The part of the target that this binder covers is a mixed surface: exposed strands with an aromatic and greasy middle, edged by loops and strand residues that carry charge. The target is a WYL domain-containing protein from an Acidobacteriota bacterium, and the binder is a minibinder of 75 residues. Everything here, shapes and verdicts alike, is computed: binding was judged from predicted complexes and how their interfaces score, and nothing was measured.

Target sequence: MVDAMELQSACDASLRFAIENKRLVCFLYNSKWRVAEPHDYGVKHGASRLLVYQVRGESSGIVRGWKLLDTAKIDQLAVLEATFRGTRGRPDQHHIHWDELFARVR

Starting binder sequence: MIERIVEEVIRELAPDADPAKRRLLRFMLRRALRAYLAKHPDATPAEAKRYAEDVYRANADMVDDPEVYDLLPLQ

Backbone model:
């Protein structure tokens, strides 16, 4: 069993801060820059993960919506000054089960 | 080395970029190269430059989005 402290992301403090303050984030993921709303951060299926609503980044019409990311693959995370409105609704937050939830936007 | 590669890529692929776009490109490419080189410490300058070119092309829509200029800490 992996210690919960070992499952925290290297970006742990920044993610908690951004979620608590409803700040947008930008980051590099799979060589593409993203701008997103960070909603849930925690452990799921034995790995640290971040649920975001992506608002900018990928080209083509695929792009905007919920993404569940592996925080180990998030690079160059920056917490932006811009904010978002907060949760998009608890019943509509994808009914994702978390093994451990570190932070969730309200 | 990173700064030289970034300026070469901007000069070659975005020669008409205005100052705001150049600042955005420097932000994006510098950080992408830093992440790449941390994972590939034996990369040659040519390999790093090819990666920076690939990042520029993969993010073309974002670099031309004027709202992105206002969102990012481009200093």
């Amino acid at each position: 069993m992996v210690d919960a402290m070992e499952l925290q992301s290297a970006c742990d403090a920044s993610l908690r801060f951004a979620i608590e303050n409803k700040r947008l984030v930008c980051f590099l993921y799979n060589s593409k820059w993203r701008v997103a709303e960070p909603h849930d951060y925690g452990v799921k299926h034995g790995a640290s993960r971040l649920l975001v609503y992506q608002v900018r980044g990928e080209s083509s019409g695929i792009v905007r919506g919920w993404k569940l990311l592996d925080t180990a693959k998030i690079d160059q995370l920056a917490v932006l000054e811009a904010t978002f409105r907060g949760t998009r609704g608890r019943p509509d937050q994808h009914h994702i089960h978390w093994d451990e939830l570190f932070a969730r936007v309200r | 080395m990173i700064e030289r590669i970034v300026e070469e890529v901007i000069r070659e692929l975005a020669p008409d970029a205005d100052p705001a776009k150049r600042r955005l490109l420097r932000f994006m490419l510098r950080r992408a190269l830093r992440a790449y080189l941390a994972k590939h410490p034996d990369a040659t300058p040519a390999e790093a430059k090819r990666y920076a070119e690939d990042v520029y092309r993969a993010n073309a829509d974002m670099v031309d989005d004027p709202e992105v200029y206002d969102l990012l800490p481009l200093q």

On the target, Cys26 and Trp33 form the greasy center, with Leu80 nearby. Ser31, Asp75 and Gln76 sit in loops, and Arg56 is a positive charge on a strand. In the starting model, the binder's helix 2 lays Phe27, Met28 and Arg31 against Trp33 and pairs Lys39 with Asp75. Helix 3 brings Tyr51, Asn59 and Met62, and the C-terminal stretch brings Asp65, Glu67 and Leu72. This starting design is the first baseline. Each trial is compared with the baseline of the moment, which is replaced only when a variant is predicted to do better.

## Trial 1: Lys39 to Arg

Q: Lys39, on the binder's helix 2, forms a salt bridge with the target's Asp75. The mutation is Lys39 to Arg. Does this variant retain less predicted affinity for the target than the baseline?

A: Yes, it is predicted to retain less, so the starting design stays the baseline. The model gives no trustworthy placement for Arg39. Since arginine is also positive, charge alone does not explain the drop; its larger, differently shaped head group may suit this spot less well.

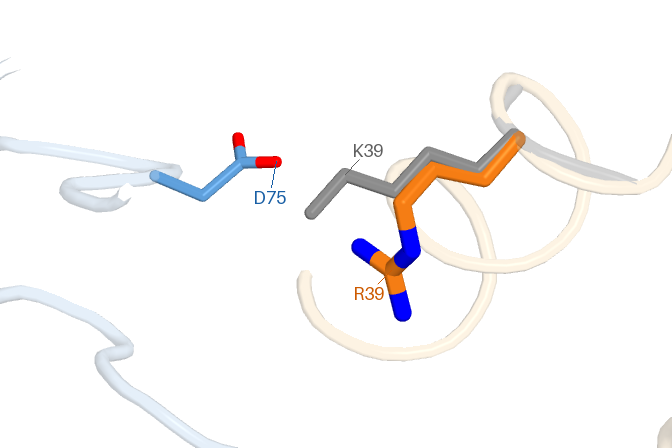
Lys39 to Arg beside the target's Asp75, laid onto the earlier design's pose, with the old side chain gray, the new one orange and the target blue. Here and below, any dashes link polar atoms that lie close in one sampled model; the text counts only contacts that most of the models share.

## Trial 2: Met28 to Tyr

Q: Met28, on helix 2, rests on the target's Trp33 and also makes a hydrogen bond to it through its own backbone. How would Met28 to Tyr change the binder's predicted engagement with the target?

A: It is predicted to weaken engagement, and the baseline is unchanged. No reliable contacts can be read for Tyr28. Any residue here has a backbone to offer, so the likelier problem is the side chain: tyrosine is bulkier and more rigid than methionine.

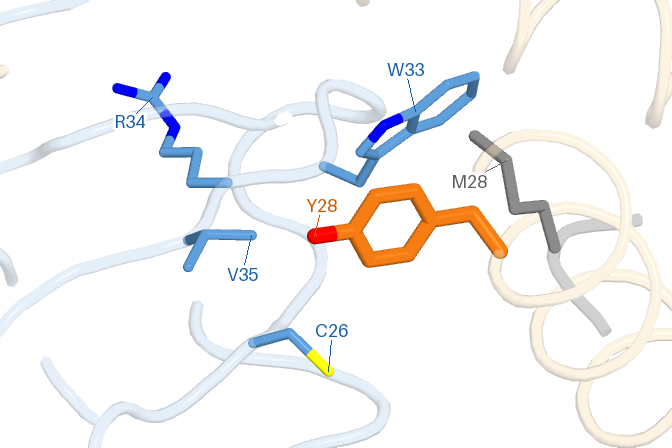
Met28 to Tyr, with the target's Cys26, Trp33, Arg34 and Val35.

## Trial 3: Arg31 to Ala

Q: Arg31, also on helix 2, lies against the target's Trp33 and Gln76 and hydrogen-bonds to Gln76, both its side chain and its backbone. Sort Arg31 to Ala into one of three predicted bins: stronger binder, weaker binder, or no change.

A: Weaker binder, by prediction; the baseline stands. The variant's pose is too uncertain to show what replaces the old contacts. Alanine cannot make arginine's side-chain hydrogen bonds, which may account for the loss on this baseline.

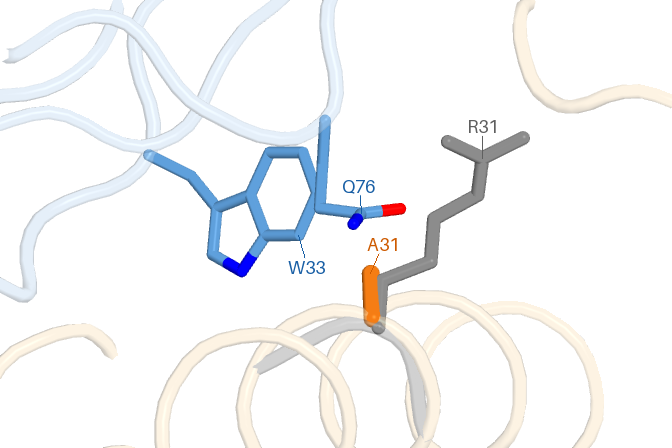
Arg31 to Ala near the target's Trp33 and Gln76, laid onto the earlier design's pose.

## Trial 4: Glu67 to Asp

Q: Glu67, on helix 4, forms a salt bridge with the target's Arg56. The mutation is Glu67 to Asp. Does the variant keep less predicted affinity than the baseline?

A: Yes, less is expected to remain, and the baseline does not move. Asp67 has no dependable modelled position. The negative charge is kept, but aspartate is shorter, so it may reach Arg56 less easily.

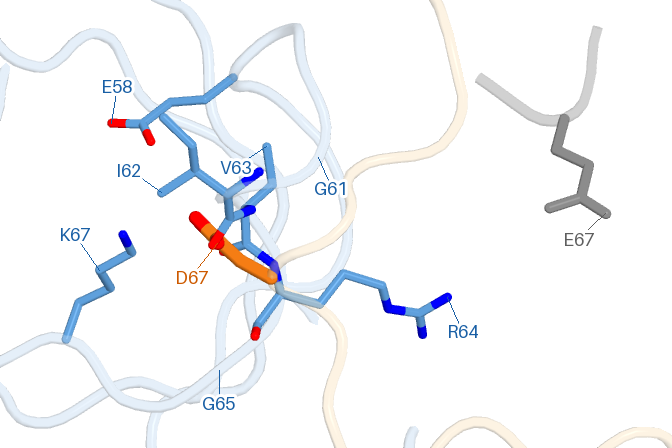
Glu67 to Asp, laid onto the earlier design's pose, with target residues including Glu58, Arg64 and Lys67.

## Trial 5: Arg31 to Asn with Asp65 to Gln

Q: Two mutations come together. Arg31 to Asn replaces the residue that lies on the target's Trp33 and hydrogen-bonds to Gln76; Asp65 to Gln replaces a loop residue in a salt bridge with the target's Arg56. How would the pair change predicted engagement?

A: The pair is predicted to weaken it, so the baseline holds. Neither new residue is placed with confidence. Glutamine has no charge to pair with Arg56, which may contribute, but this trial cannot divide the blame between the two positions.

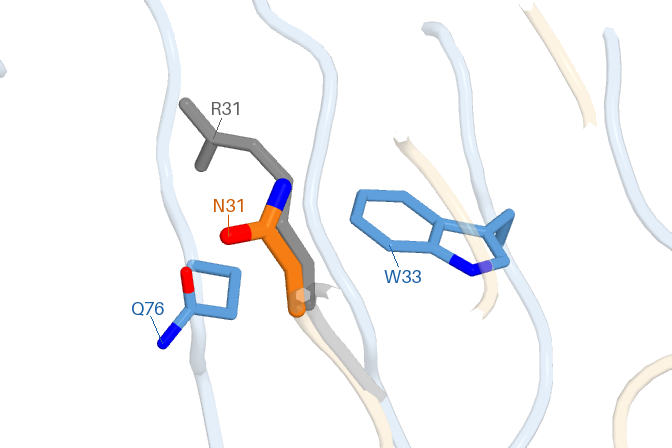
Arg31 to Asn near the target's Trp33 and Gln76, laid onto the earlier design's pose.

## Trial 6: Arg31 to His with Glu67 to Phe

Q: Again there are two mutations. Arg31 to His alters the contact with the target's Trp33 and Gln76, and Glu67 to Phe alters the salt bridge with Arg56. Into which predicted bin does the double variant fall: stronger binder, weaker binder, or no change?

A: Weaker binder, according to the models, and the baseline remains. The predicted complex does not settle where His31 or Phe67 goes. Phenylalanine cannot form the salt bridge, a plausible part of the loss, though the effects of the two changes are not separated.

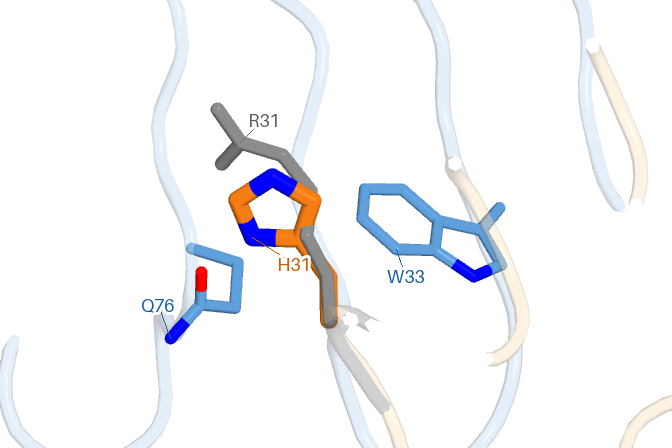
Arg31 to His near the target's Trp33 and Gln76, laid onto the earlier design's pose.

## Trial 7: Leu71 to Lys

Q: Leu71, on helix 4, only grazes a greasy group on the target: Leu24, Val35, Leu80 and Ala82. With the mutation Leu71 to Lys, does the binder retain less predicted affinity than the baseline?

A: Yes, it is predicted to retain less; the baseline is kept. The new contacts cannot be read with confidence. A positive charge is probably poorly matched to such nonpolar neighbors.

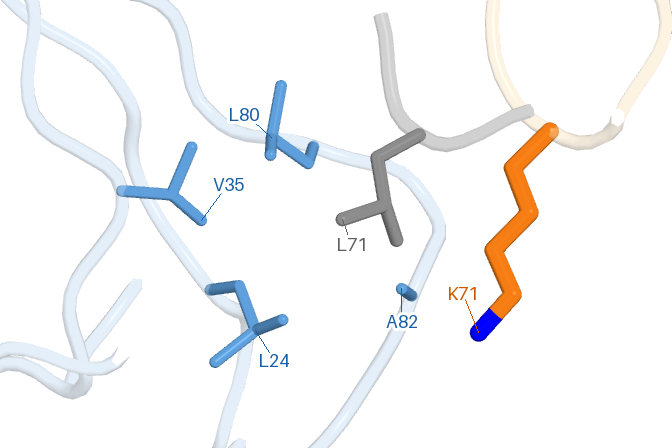
Leu71 to Lys among the target's Leu24, Val35, Leu80 and Ala82, laid onto the earlier design's pose.

## Trial 8: Ala35 to Glu

Q: Ala35, on helix 2, sits against the target's Asp75. How would Ala35 to Glu change the binder's predicted engagement?

A: Engagement is predicted to weaken, leaving the baseline as it was. Glu35 has no well-defined place in the model. The likely reason is charge: glutamate and Asp75 are both negative and should repel.

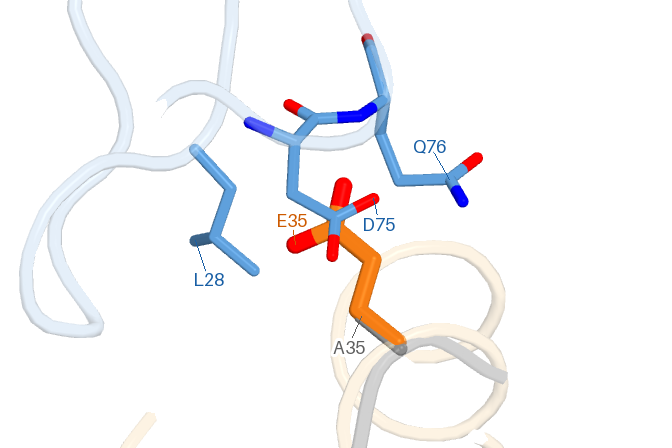
Ala35 to Glu near the target's Leu28, Asp75 and Gln76, laid onto the earlier design's pose.

## Trial 9: Ala60 to Gln

Q: Ala60, on helix 3, has no steady contact with the target. Sort Ala60 to Gln into a predicted bin: stronger binder, weaker binder, or no change.

A: Stronger binder, by prediction, and this variant becomes the new baseline. Gln60 itself only brushes the target's Glu58. Around it, the binder's Asn59 now rests on Glu58, and Asp61 makes a backbone hydrogen bond to Glu58, though Asp61's own negative charge lies close to that glutamate. The gain may come from this closer meeting of helix 3 with Glu58 more than from the new side chain.

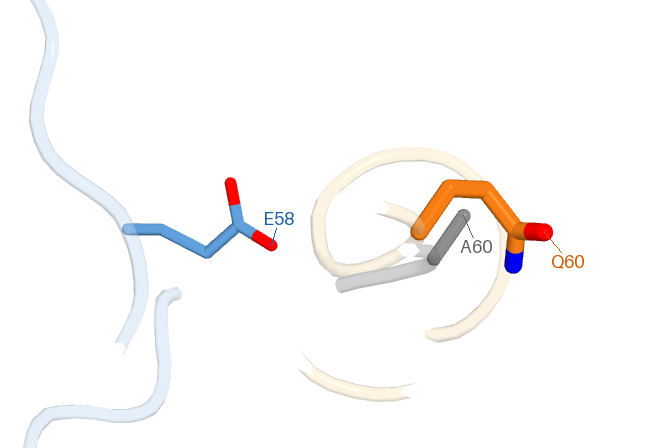
Ala60 to Gln and the target's Glu58.

## Trial 10: Arg31 to Gly

Q: On the baseline with Gln60, Arg31 still lies against the target's Trp33 and Gln76 and hydrogen-bonds to Gln76. The mutation is Arg31 to Gly. Does the variant retain less predicted affinity than the baseline?

A: No, it is predicted to hold far more, and it is the new baseline. Gly31 barely meets Trp33 and Gln76. Elsewhere, the binder's Phe27 now rests on Cys26, Tyr51 on Ser31 and Asp61 on Glu58, while Asn59 no longer rests on Trp33. Removing the side chain may let neighbors settle closer, but small size is not a full explanation: alanine was predicted to be worse here, on the earlier baseline without Gln60.

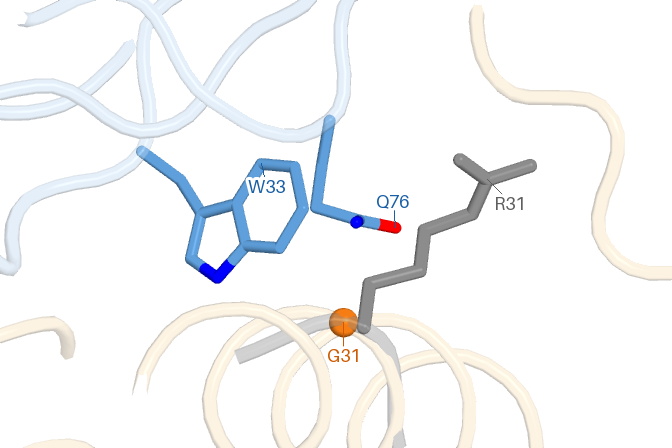
Arg31 to Gly near the target's Trp33 and Gln76.

## Trial 11: Asp65 to Lys

Q: The baseline now carries Gln60 and Gly31. Its loop residue Asp65 forms a salt bridge with the target's Arg56. How would Asp65 to Lys alter predicted engagement?

A: It is predicted to weaken engagement greatly, and the baseline stays. No firm position emerges for Lys65. The probable cause is that lysine and Arg56 are both positive, so attraction becomes repulsion.

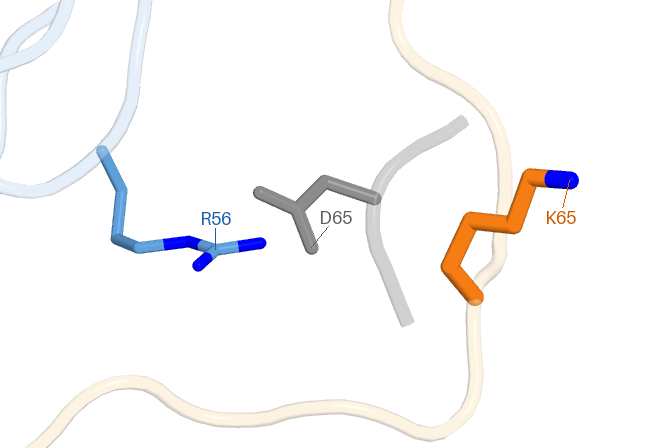
Asp65 to Lys beside the target's Arg56, laid onto the earlier design's pose.

## Trial 12: Lys39 to Leu with Gln60 to Arg

Q: Two mutations are combined. Lys39 to Leu replaces the salt-bridge partner of the target's Asp75, and Gln60 to Arg replaces a residue whose backbone hydrogen-bonds to Glu58. Is the predicted result a stronger binder, a weaker binder, or no change?

A: A much weaker binder is predicted, so the baseline is retained. Neither replacement can be located reliably. Leucine has no charge to offer Asp75, which may be part of the cause, but the contribution of Arg60 is not isolated.

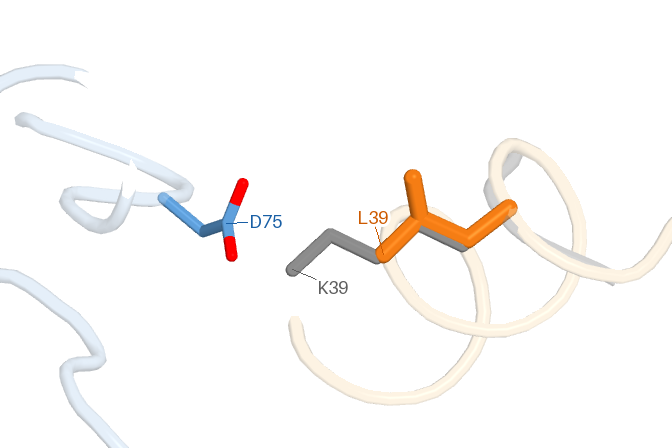
Lys39 to Leu beside the target's Asp75, laid onto the earlier design's pose.

## Trial 13: Asn59 to Met with Leu72 to Ala

Q: Asn59, on helix 3, uses its side chain to hydrogen-bond to the backbone of the target's Ser31 and Trp33, and rests on Lys32 and Glu58. Leu72, in a loop, covers Cys26 and Leu80. With Asn59 to Met and Leu72 to Ala together, is less predicted affinity retained than in the baseline?

A: Yes, far less is predicted to remain, and the baseline is unchanged. The model is unsure of both new residues. Methionine cannot replace asparagine's side-chain hydrogen bonds, and alanine covers less greasy surface than leucine; either loss could matter, and the trial does not say which matters more.

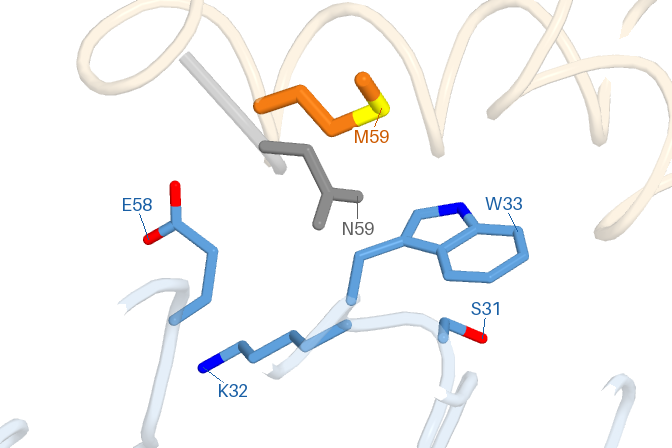
Asn59 to Met near the target's Ser31, Lys32, Trp33 and Glu58, laid onto the earlier design's pose.

## Trial 14: Met62 to Ala

Q: Met62, on helix 3, rests on the target's Trp33 and Gly57, and its backbone hydrogen-bonds to Glu58. How would Met62 to Ala change predicted engagement?

A: It is predicted to weaken engagement strongly; the baseline stands. Ala62's contacts remain unresolved. Alanine is much smaller than methionine, so lost cover over Trp33 is a possible reason.

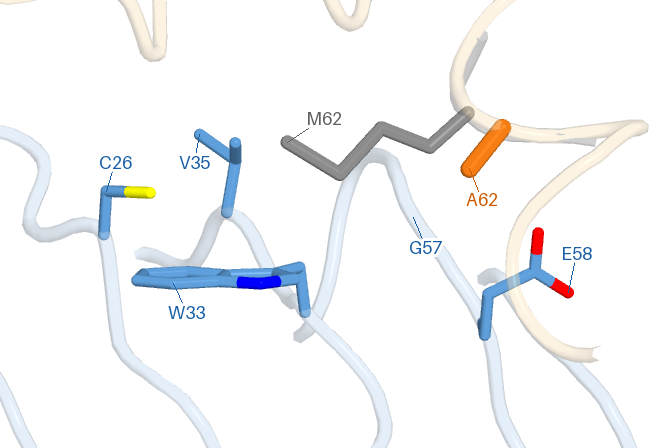
Met62 to Ala, with the target's Cys26, Trp33, Val35, Gly57 and Glu58, laid onto the earlier design's pose.

## Trial 15: Lys39 to Arg, on the newer baseline

Q: Lys39 still pairs with the target's Asp75, now in a binder that also has Gly31 and Gln60. Sort Lys39 to Arg into a predicted bin: stronger binder, weaker binder, or no change.

A: Weaker binder, and by a wide margin in the predictions; the baseline is kept. Once more Arg39 cannot be placed with assurance. As in trial 1, the charge is preserved, so the fit of the larger head group is the more likely difficulty.

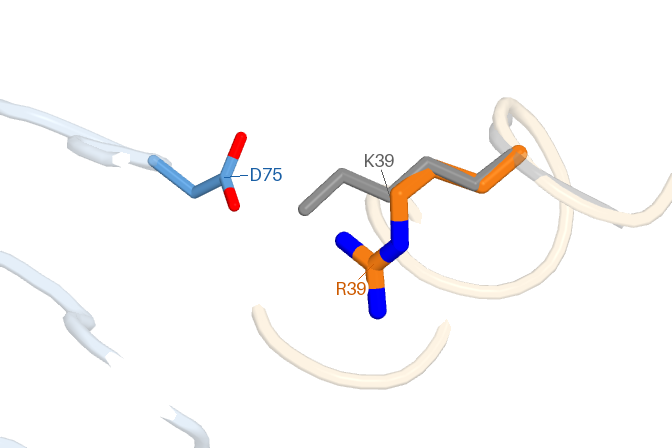
Lys39 to Arg beside the target's Asp75, laid onto the earlier design's pose.

## Trial 16: Phe27 to Val

Q: Phe27, on helix 2, rests on the target's Cys26 and Trp33. Does the Phe27 to Val variant retain less predicted affinity than the baseline?

A: Yes, it is predicted to retain far less, and the baseline does not change. The modelled pose is too doubtful to list new contacts. Valine is nonpolar too, but it is smaller and lacks the aromatic ring, so it probably covers Trp33 poorly.

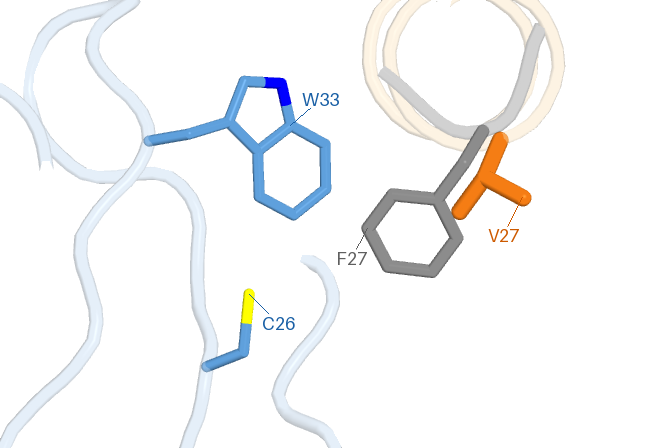
Phe27 to Val near the target's Cys26 and Trp33, laid onto the earlier design's pose.

## Trial 17: Met62 to Ala with Asp64 to Asn

Q: Met62 rests on the target's Trp33 and Gly57, with a backbone hydrogen bond to Glu58. Asp64, also on helix 3, has no steady contact with the target. How would Met62 to Ala and Asp64 to Asn together change predicted engagement?

A: Together they are predicted to strengthen it, and the double variant becomes the baseline. Ala62 rests on Gly57 and Glu58 and keeps the backbone hydrogen bond; Asn64 still touches nothing steadily. Phe27 loses its contact with Cys26, and Asp61 no longer rests on Glu58. The contacts do not explain the gain. Met62 to Ala alone was predicted to be far worse on the same baseline, so the benefit appears to depend on the pairing; Asp64 to Asn was not tried alone.

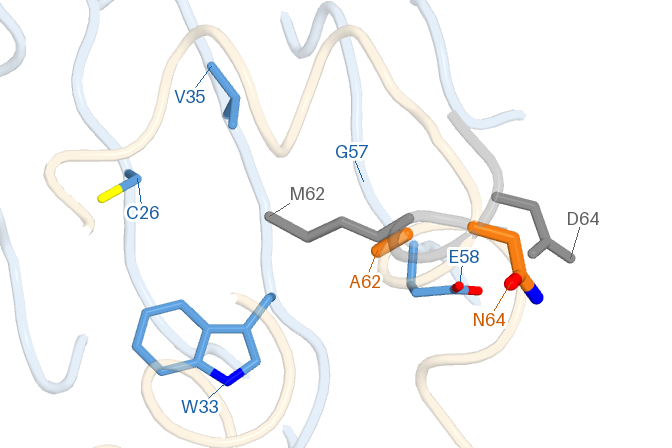
Met62 to Ala and Asp64 to Asn, with the target's Cys26, Trp33, Val35, Gly57 and Glu58.

## Trial 18: Leu71 to Gly

Q: Leu71, on helix 4, lightly touches the target's Leu24, Val35, Arg56, Leu80 and Ala82. Which predicted bin suits Leu71 to Gly: stronger binder, weaker binder, or no change?

A: Weaker binder, with a large predicted loss, so the baseline stays. Gly71 has no position to rely on. Glycine removes the greasy side chain altogether, and it also tends to loosen helices; either could contribute.

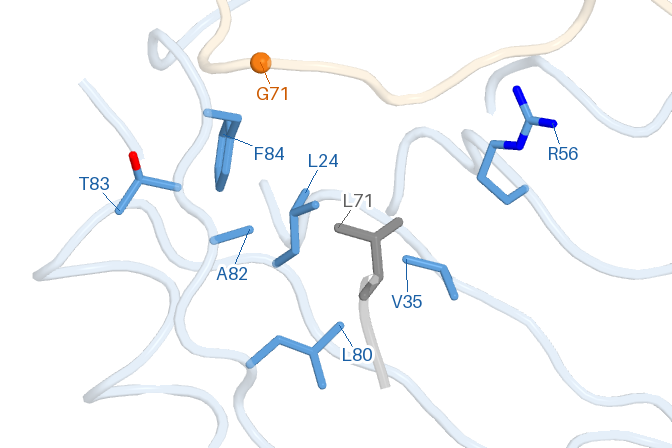
Leu71 to Gly, with target residues including Leu24, Val35, Arg56, Leu80 and Ala82, laid onto the earlier design's pose.

## The overall best and what this target wants

The overall best is the double variant from trial 17. It differs from the starting design by Gly31, Gln60, Ala62 and Asn64, and is predicted to bind far better than that start, with a confidently modelled interface.

Best binder sequence: MIERIVEEVIRELAPDADPAKRRLLRFMLRGALRAYLAKHPDATPAEAKRYAEDVYRANQDAVNDPEVYDLLPLQ

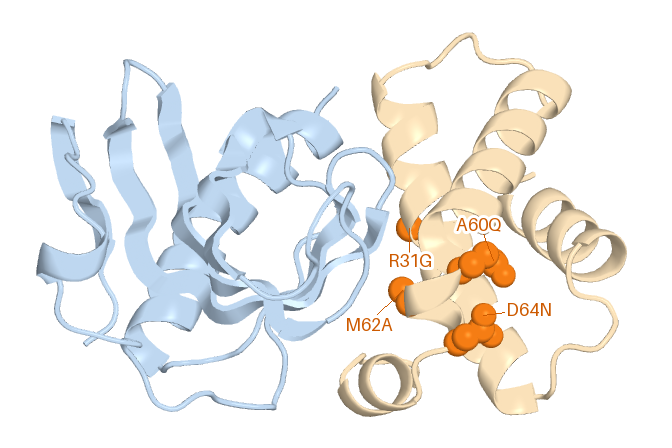
The whole final complex, with the target pale blue, the binder pale orange and the side chains that differ from the start as orange spheres.

For the greasy center around Trp33, the predictions favor a large aromatic at position 27 and methionine over tyrosine at position 28. Leucine is favored at position 71: both lysine and glycine are predicted to be worse, even though its contacts are light.

At the charged edges, the predictions favor matching charge and shape. Position 39 wants lysine facing Asp75, with arginine worse on two baselines. Position 35, also near Asp75, wants a small neutral residue rather than glutamate. Opposite Arg56, position 65 wants a negative charge and should not be lysine, while position 67 favors glutamate over the shorter aspartate.

Helix 3 carries the contacts with Ser31, Trp33 and Glu58. Asn59 there and Leu72 in the later loop look worth keeping, but they were changed only together, so their separate worth is unknown. Gln60 is favored over alanine.

Two lessons depend on context. Glycine at position 31 is favored once Gln60 is present, whereas alanine was worse before it. Alanine at position 62 is favored only alongside Asn64. The predictions therefore advise against treating either as a rule that travels alone, and against judging a mutation only by the contacts it removes.